A nanobody against a DJ-1/PfpI family protein

The starting design is a 122-residue nanobody that sits mainly through CDR2 and CDR3 on a DJ-1/PfpI family protein from Campylobacterales. Every structure and binding effect described here is computed, not measured.

The target, possibly one domain of the protein: MARVCVPLAKGFEEIEAVSLIDVMRRGGIDVVVAGVNEELVTGANGITLKADTDIKYVIADDLDMIVLPGGWDGTYALAENPTVQQLLKEMQAKEKIVGAICAAP

The starting binder: QVQLVESGGGLVQPGGSLRLSCAASGFTIKDYAFGWYRQAPGKQRELVARFIIGKEGGYADSVKGRFTISGDNAKNTVYLQMNSLKPEDTAVYYCNAFDRRAYRSWKPEDYWGQGTQVTVSS

A model of the two together, with the target as the first chain:
């Protein structure tokens, strides 16, 4: 079964994140929603999602794909987080899929 | 009862090598993710390497090419081979493990060893 991580940081785009999670789960994909230091993550428009786990417990070897949702502040926060950076580097080094929706300008 | 016991630390000259061991009991290492962390005096604990048994490890930039993490399923032990040691590698090294099967738990229980001192000095 394919497993995909969707990391969330404060300021994420709710429509993009929920659509990613919902569509992939409807397709039978094992989606892990990972918070960055916060279990309850509030998006750019005030909607709060409960993460499945903390990003520090997400292991590249257990994933097929990591997909970053949009949102200016959320994308920036993910890009600057050392744990997220290391996970992305590991995904790339292991030739696994790294995706993004609505990349920040 | 889960226990992690580190060994293999010591004093070594720059350029030298050490092999740290993390002996696990109370669980099968195949079901866990492992990491080696280090903490130098006055600094925050930092991730050095992590892996899942049978997979290629991930490494911090500061140790790539010098350190290798591995495991021996038969001995239920995880290793960190440290080559070309530098004074800046001086720290207490800790083994960490958490259950890979609890991936939907916000805070899966993770376990830590007691630490083993590595000192790199002339």
């Amino acid at each position: 079964m394919a497993r995909v991580c969707v990391p969330l940081a404060k300021g994420f785009e709710e429509i993009e994140a929920v659509s990613l999670i919902d569509v992939m789960r409807r397709g039978g994909i094992d989606v892990v929603v990972a918070g960055v230091n916060e279990e309850l993550v509030t998006g750019a428009n005030g909607i709060t999602l409960k993460a499945d786990t903390d990003i520090k417990y997400v292991i590249a070897d257990d994933l097929d794909m990591i997909v970053l949702p949009g949102g200016w502040d959320g994308t920036y926060a993910l890009a600057e987080n050392p744990t997220v950076q290391q996970l992305l580097k590991e995904m790339q080094a292991k030739e696994k899929i790294v995706g993004a929706i609505c990349a920040a300008p | 009862q889960v226990q992690l016991v580190e060994s293999g630390g010591g004093l070594v000259q720059p350029g030298g090598s050490l092999r740290l061991s993390c002996a696990a009991s109370g669980f099968t290492i195949k079901d866990y993710a492992f990491g080696w962390y280090r903490q130098a005096p006055g600094k925050q604990r930092e991730l050095v390497a992590r892996f899942i048994i049978g997979k290629e490890g991930g490494y911090a930039d500061s140790v790539k090419g010098r350190f290798t993490i591995s495991g021996d399923n038969a001995k239920n032990t995880v290793y960190l081979q440290m080559n070309s040691l530098k004074p800046e590698d001086t720290a207490v090294y800790y083994c960490n493990a958490f259950d890979r099967r609890a991936y939907r738990s916000w805070k899966p229980e993770d376990y830590w060893g007691q630490g083993t001192q590595v000192t790199v000095s002339s």

Numbering is sequential along each chain, with no antibody scheme. Binder Ala33, Arg50, Ile52 and Phe98 gather around target Ile59, while binder Phe98, Pro108 and Asp110 lean on target Tyr57. Binder residues 104 to 106 run along the target's loop from Asp52 to Asp54.

The first round is E56I/F98A. Glu56 bonds through its backbone to target Lys94, and Phe98 spans target Tyr57 and Ile59. The modeled complex suggests that the pair loosens binding relative to the start. No reliable pose emerges; losing the ring is a plausible cause, though neither swap is isolated.

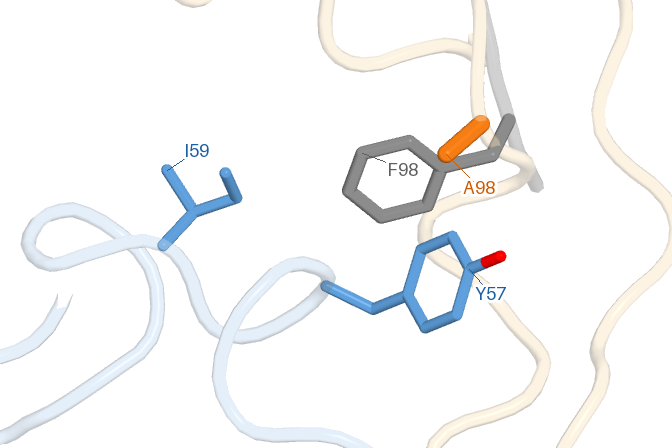
F98A beside target Tyr57 and Ile59, with the old side chain gray, the new one orange and target residues blue. Here and below, any dashes link polar atoms that lie close in one sampled model; the text follows the consensus of the predictions, so the two can differ.

Next comes F34M/W106F/K107N/D110E. Phe34 has no steady contact, Trp106 covers the target's loops around Glu38 and Thr53, and Lys107 grazes the target Tyr57 on which Asp110 rests. Taken as a set, the swaps are predicted to favor binding, and this becomes the parent sequence. Phe106 covers most of the same patch, Met34 and Asn107 make no steady contact, and Glu110 adds a hydrogen bond to target Tyr57, which may contribute.

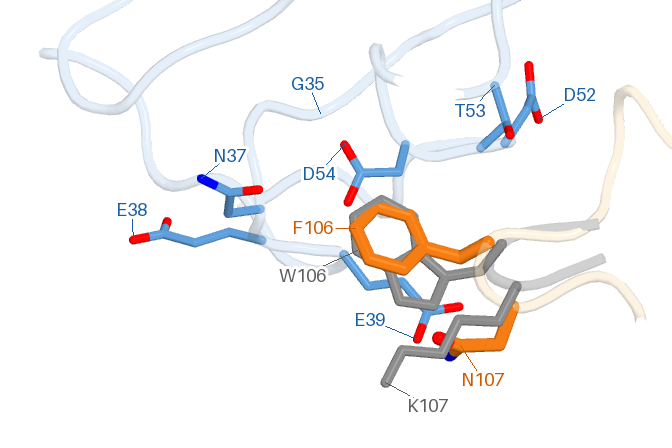
W106F/K107N near target Asn37 to Glu39 and Asp52 to Asp54.

G57R replaces a CDR2 glycine whose backbone bonds to target Asp61 and Lys94. With it in place, predicted binding is weaker than for the parent sequence. The arginine finds no steady partner, and binder Arg50 loses its bonds to the target backbone, so a large side chain probably unsettles the loop.

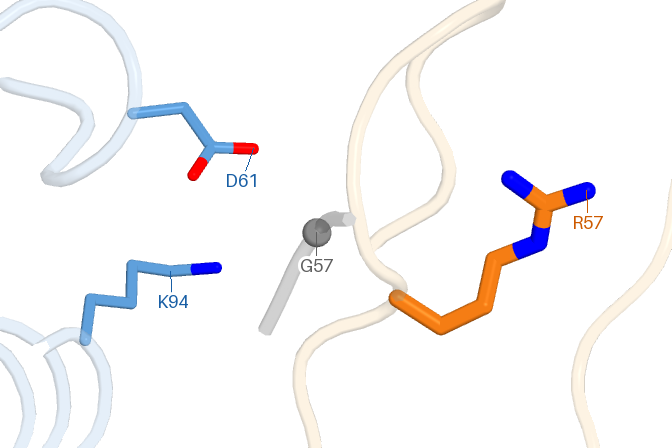
G57R with target Asp61 and Lys94.

E110D shortens the CDR3 acid that bonds to target Tyr57. In the model, the variant looks like a worse binder than the parent sequence. That supports a role for Glu110 in the earlier gain, but aspartate makes the same contacts here, so they do not explain the difference.

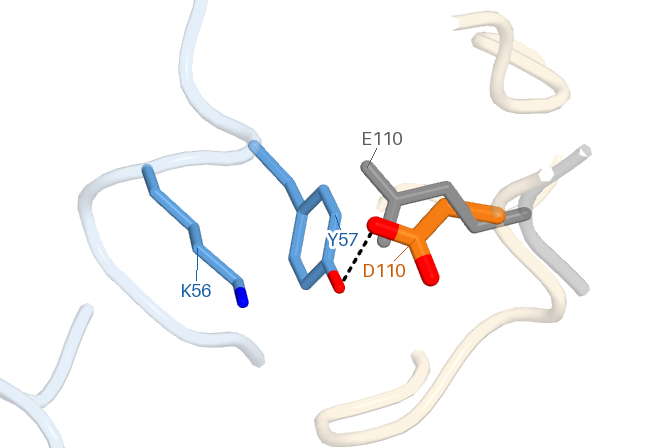
E110D with target Lys56 and Tyr57.

R100Y/F106G changes the arginine paired with target Asp62 and the ring covering the target's loops. Once both are introduced, the binder is predicted to be neither tighter nor weaker, and the parent sequence stays. Tyr100 rests on target Asp62, Gly106 bonds to the target Asp52 backbone, and binder Asn107 reaches target Asp54 and Tyr57. These contacts may offset the losses.

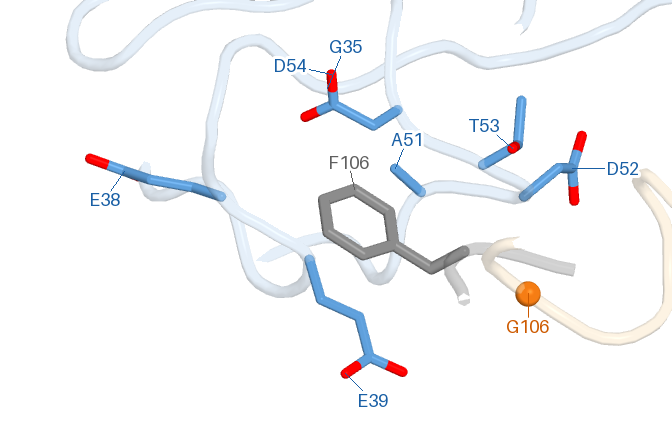
F106G near target Glu38, Glu39 and Ala51 to Asp54.

In G58R/F98W/R100E/S105T, the old residues respectively graze target Glu90, span target Tyr57 and Ile59, pair with target Asp62, and bond to target Asp52 and Thr53. For the complex, this is a large predicted loss of affinity. No convincing pose forms, although an acid facing target Asp62 is one suspect.

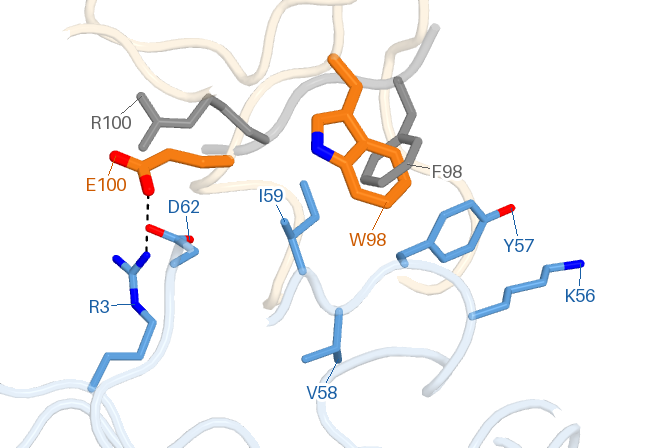
F98W/R100E near target Tyr57, Ile59 and Asp62.

R50A/Y103I/R104I/F106W follows. Arg50 holds the backbone of target Lys56 and Val58, Tyr103 lies on target Arg3 and Val32, Arg104 pairs with target Asp30 and Asp52, and Phe106 covers the loop patch. Modeling suggests that the set greatly loosens binding versus the parent sequence. The pose is uncertain, perhaps because several anchors go at once.

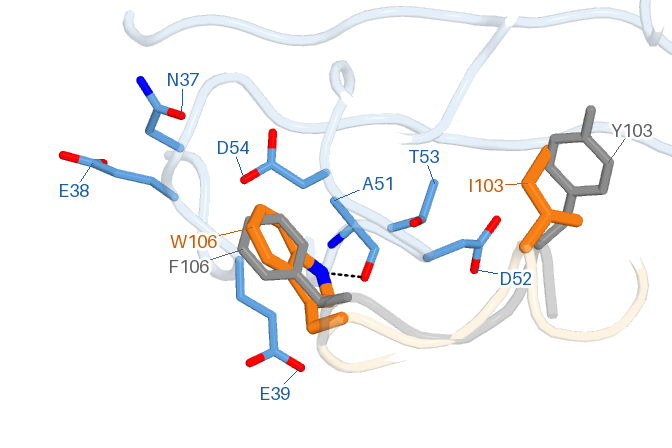
F106W/Y103I with target Asn37 to Glu39 and Ala51 to Asp54.

R50W/F106R alters the same backbone-binding arginine and loop-covering ring. Taken on its own, this pair appears to disfavor binding strongly in the model. Without a dependable pose, I can only infer that tryptophan poorly mimics arginine's reach and multiple hydrogen-bond donors; either swap could be responsible.

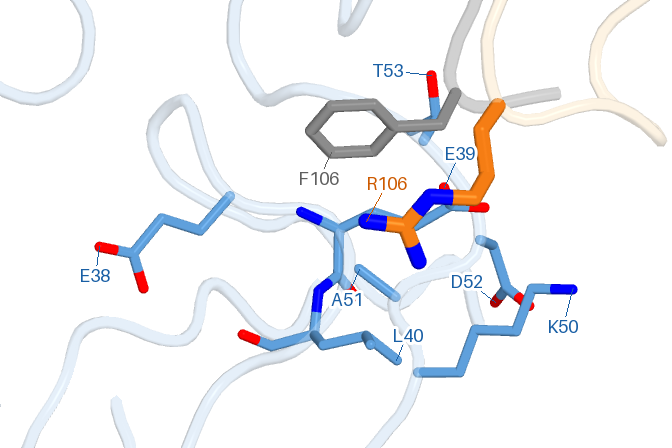
F106R, laid onto the earlier design's pose, near target Glu38, Glu39 and Asp52.

S105P changes a CDR3 serine whose backbone bonds to target Asp52 and Thr53. With proline in place, predicted binding is about the same, so the parent sequence stays. Proline, which lacks an amide hydrogen, only brushes those residues, but binder Phe106 gains contacts with target Gly35 and Thr53, possibly compensating.

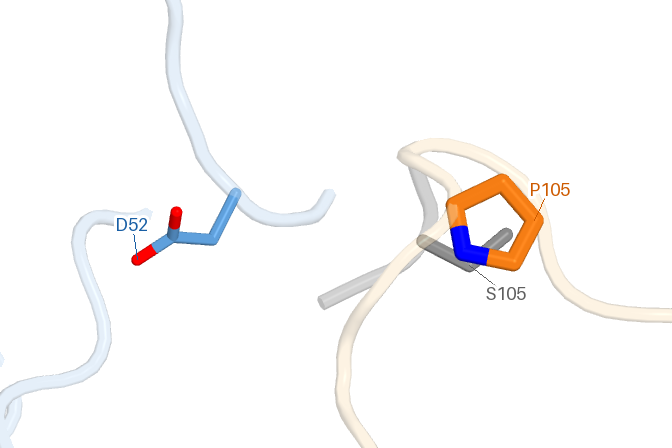
S105P beside target Asp52.

R104G/E110I replaces the arginine paired with target Asp30 and Asp52 and the glutamate bonded to target Tyr57. The modeled variant looks like a worse binder than the parent sequence. Gly104 scarcely reaches the target, and Ile110 touches the tyrosine without bonding to it, so lost polar contacts are the likely cost.

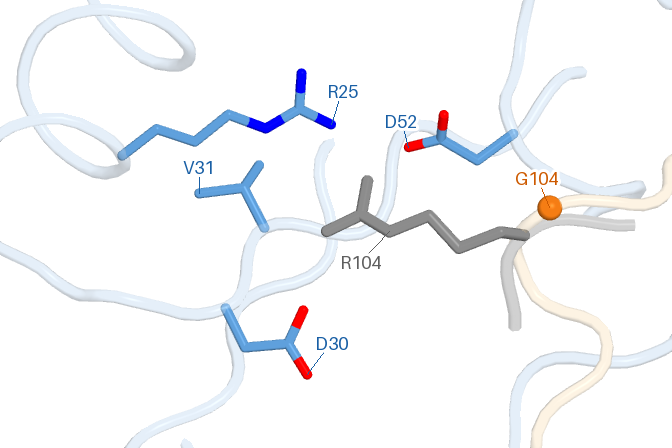
R104G with target Arg25, Asp30, Val31 and Asp52.

The next round is R50L/E56S/Y103R/E110L. Arg50 holds the target backbone, Glu56 pairs with target Lys94, Tyr103 lies on target Arg3 and Val32, and Glu110 bonds to target Tyr57. Once these swaps are introduced, the binder is predicted to become weaker. Ser56 still bonds to the lysine, but neither leucine can offer a side-chain hydrogen bond. Arg103 pairs with target Asp30 while approaching target Arg3, where repulsion may cancel the benefit.

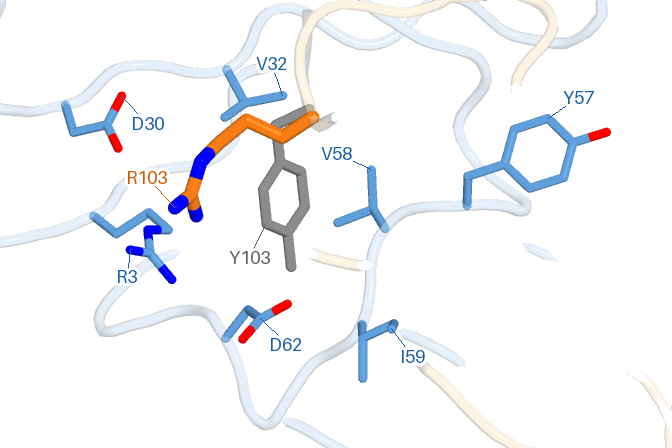
Y103R near target Arg3, Asp30 and Val32.

I52T/E56P/F98Y/Y103R changes the same Glu56 and Tyr103, along with two residues resting on target Ile59. For the complex, the change is computed to reduce affinity. Thr52 and Tyr98 keep their packing, and Tyr98 adds a bond to the target Tyr57 backbone. However, the salt bridge to target Lys94 and the backbone bonds of binder Gly57 vanish, and Arg103 again approaches target Arg3; any of these could matter.

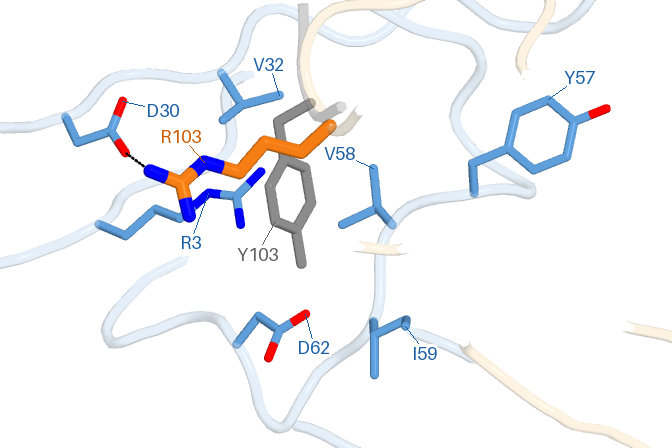
Y103R with target Arg3, Asp30 and Asp62.

A33V/E56P alters the CDR1 alanine on target Ile59 and the glutamate paired with target Lys94. The modeled complex suggests that the pair tightens binding, and it becomes the parent sequence. Val33 stays on the isoleucine, Pro56 has no steady contact, and binder Phe98 and Glu110 now engage target Lys56. Valine may fill the hydrophobic space better, but neither swap is tested alone.

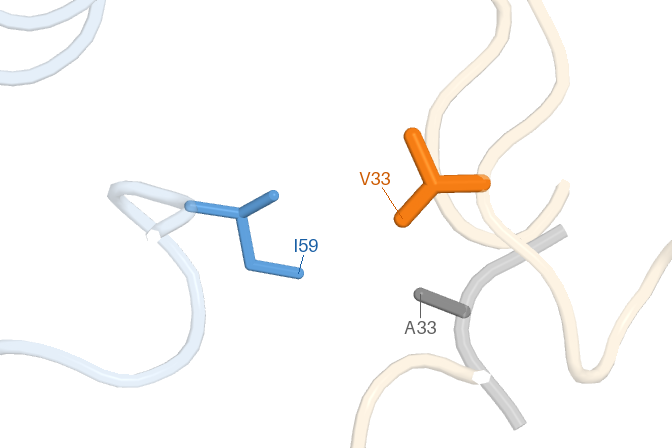
A33V against target Ile59.

Then comes I52T/Y103F/S105Y/F106M. Ile52 touches target Ile59, Tyr103 now hydrogen-bonds to target Arg3, Ser105 bonds to target Thr53, and Phe106 covers the loops. Taken together, the swaps are predicted to disfavor binding. Thr52 gains a bond to target Asp61 and Tyr105 keeps the backbone bond, but Phe103 loses the bond to the arginine and Met106 covers less of the patch, which may outweigh the gain.

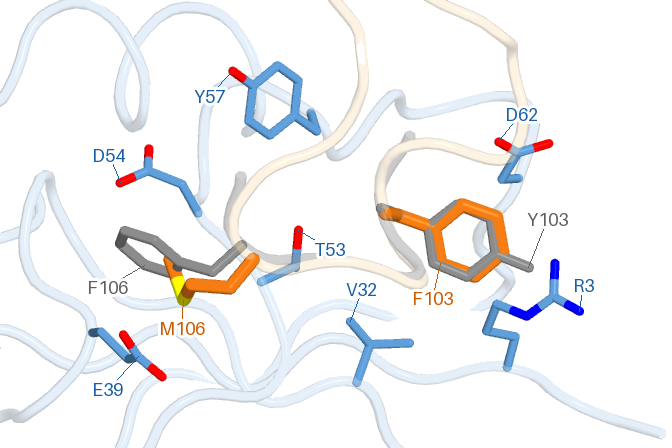
F106M/Y103F near target Arg3, Val32, Glu39 and Thr53.

P108F replaces the CDR3 proline resting on target Tyr57. With it in place, predicted binding is far weaker than for the parent sequence. No trustworthy pose remains; proline probably shapes the loop, or occupies a space too small for phenylalanine.

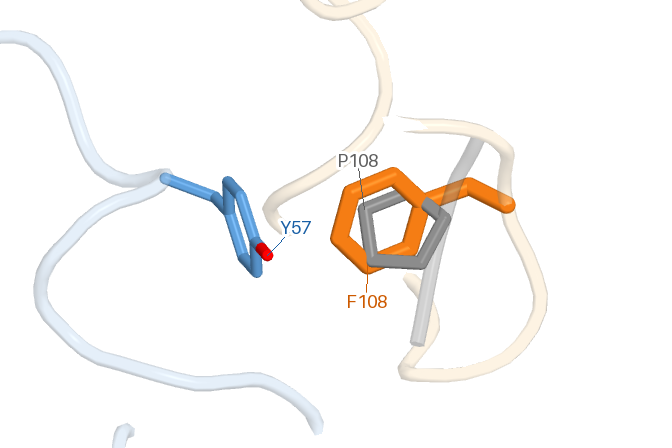
P108F beside target Tyr57.

In I52T/N96P/S105A/F106L, Ile52 starts on target Ile59, Asn96 grazes target Lys56, and Ser105 and Phe106 hold the loop around target Thr53. The modeled variant looks like a much worse binder than the parent sequence. Thr52 keeps its packing, but the other three have no steady contact, and binder Leu47 meets target Pro82 and Thr83. The nanobody seems to have shifted as this part of CDR3 lets go.

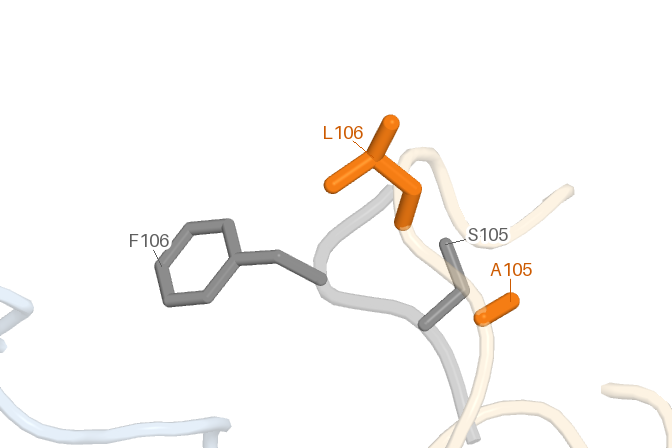
F106L/S105A with the old binder laid onto the new pose and no target residue near enough to draw.

Y103V exchanges the tyrosine that bonds to target Arg3 and lies against target Val32 and Tyr57. Once it is introduced, the binder is predicted to become much weaker. Only the contact with target Val32 survives, suggesting that a short branched side chain cannot span this site.

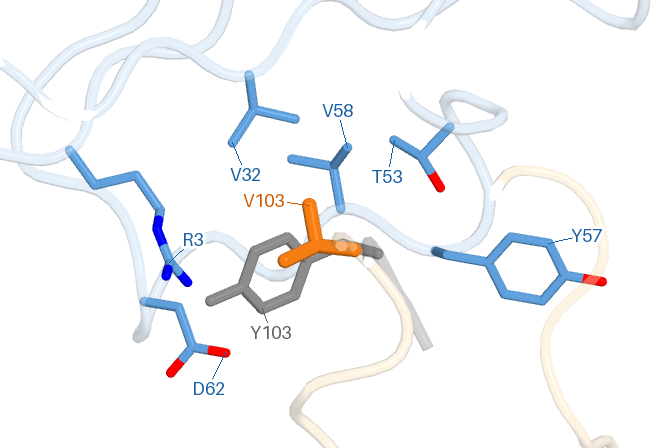
Y103V near target Arg3, Val32, Thr53 and Tyr57.

I53L changes a CDR2 isoleucine that touches target Ile59. For the complex, the swap is predicted to enhance affinity, and it is carried forward. Leu53 also reaches target Asp61, while binder Arg50 regains its bond to target Val58 and its salt bridge with target Glu90. Moving the side-chain branch outward may let CDR2 settle better.

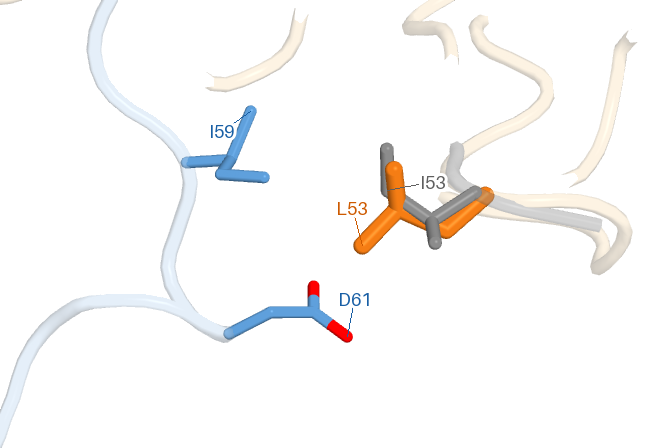
I53L with target Ile59 and Asp61.

F98G/A102M alters the ring on target Lys56 and Tyr57 and an alanine touching that same tyrosine. Modeling suggests that the pair sharply loosens binding versus the parent sequence. No clear pose results; a cavity at binder position 98 and crowding at 102 are both plausible.

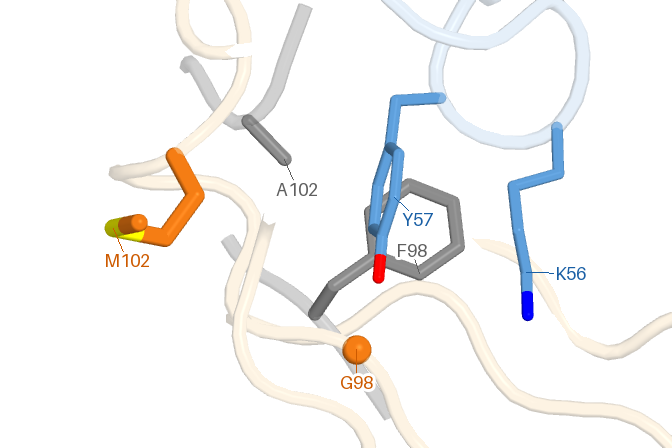
A102M/F98G beside target Lys56 and Tyr57.

The best design carries A33V/F34M/I53L/E56P/W106F/K107N/D110E. It is predicted to bind far better than the start, with moderate confidence in its interface.

Its sequence: QVQLVESGGGLVQPGGSLRLSCAASGFTIKDYVMGWYRQAPGKQRELVARFILGKPGGYADSVKGRFTISGDNAKNTVYLQMNSLKPEDTAVYYCNAFDRRAYRSFNPEEYWGQGTQVTVSS

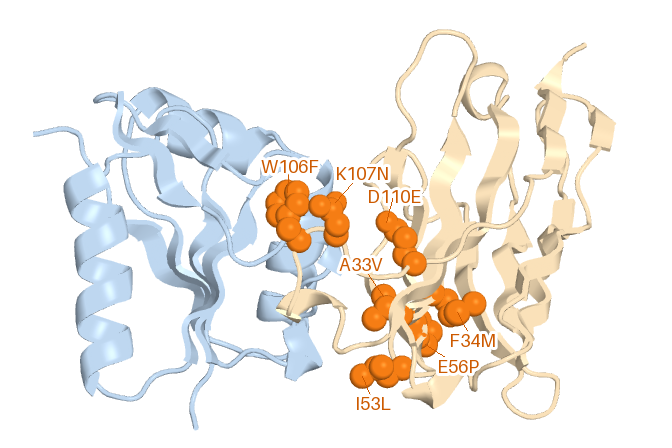
The final complex, with the target pale blue, the binder pale orange and side chains differing from the start as orange spheres.

The predictions favor a binder built around the target's stretch from Lys56 to Ile59. Aliphatic side chains at binder positions 33, 52 and 53 surround target Ile59, while binder Phe98, Ala102 and Pro108 rest on target Tyr57, with glutamate preferred over aspartate at 110. Binder Arg50 holds the backbone of that stretch and pairs with target Glu90, and binder Tyr103 reaches across to target Arg3. Binder Arg100, Ser105 and Phe106 seem more negotiable, since S105P and R100Y/F106G leave predicted binding about level.

The clearest things to avoid are arginine at binder position 57, valine at 103 and phenylalanine at 108. Removing binder Arg50, Arg104 or the ring at 98, or placing a positive charge beside target Arg3, also accompanies weaker predicted binding, though those swaps are seen only in combination with others.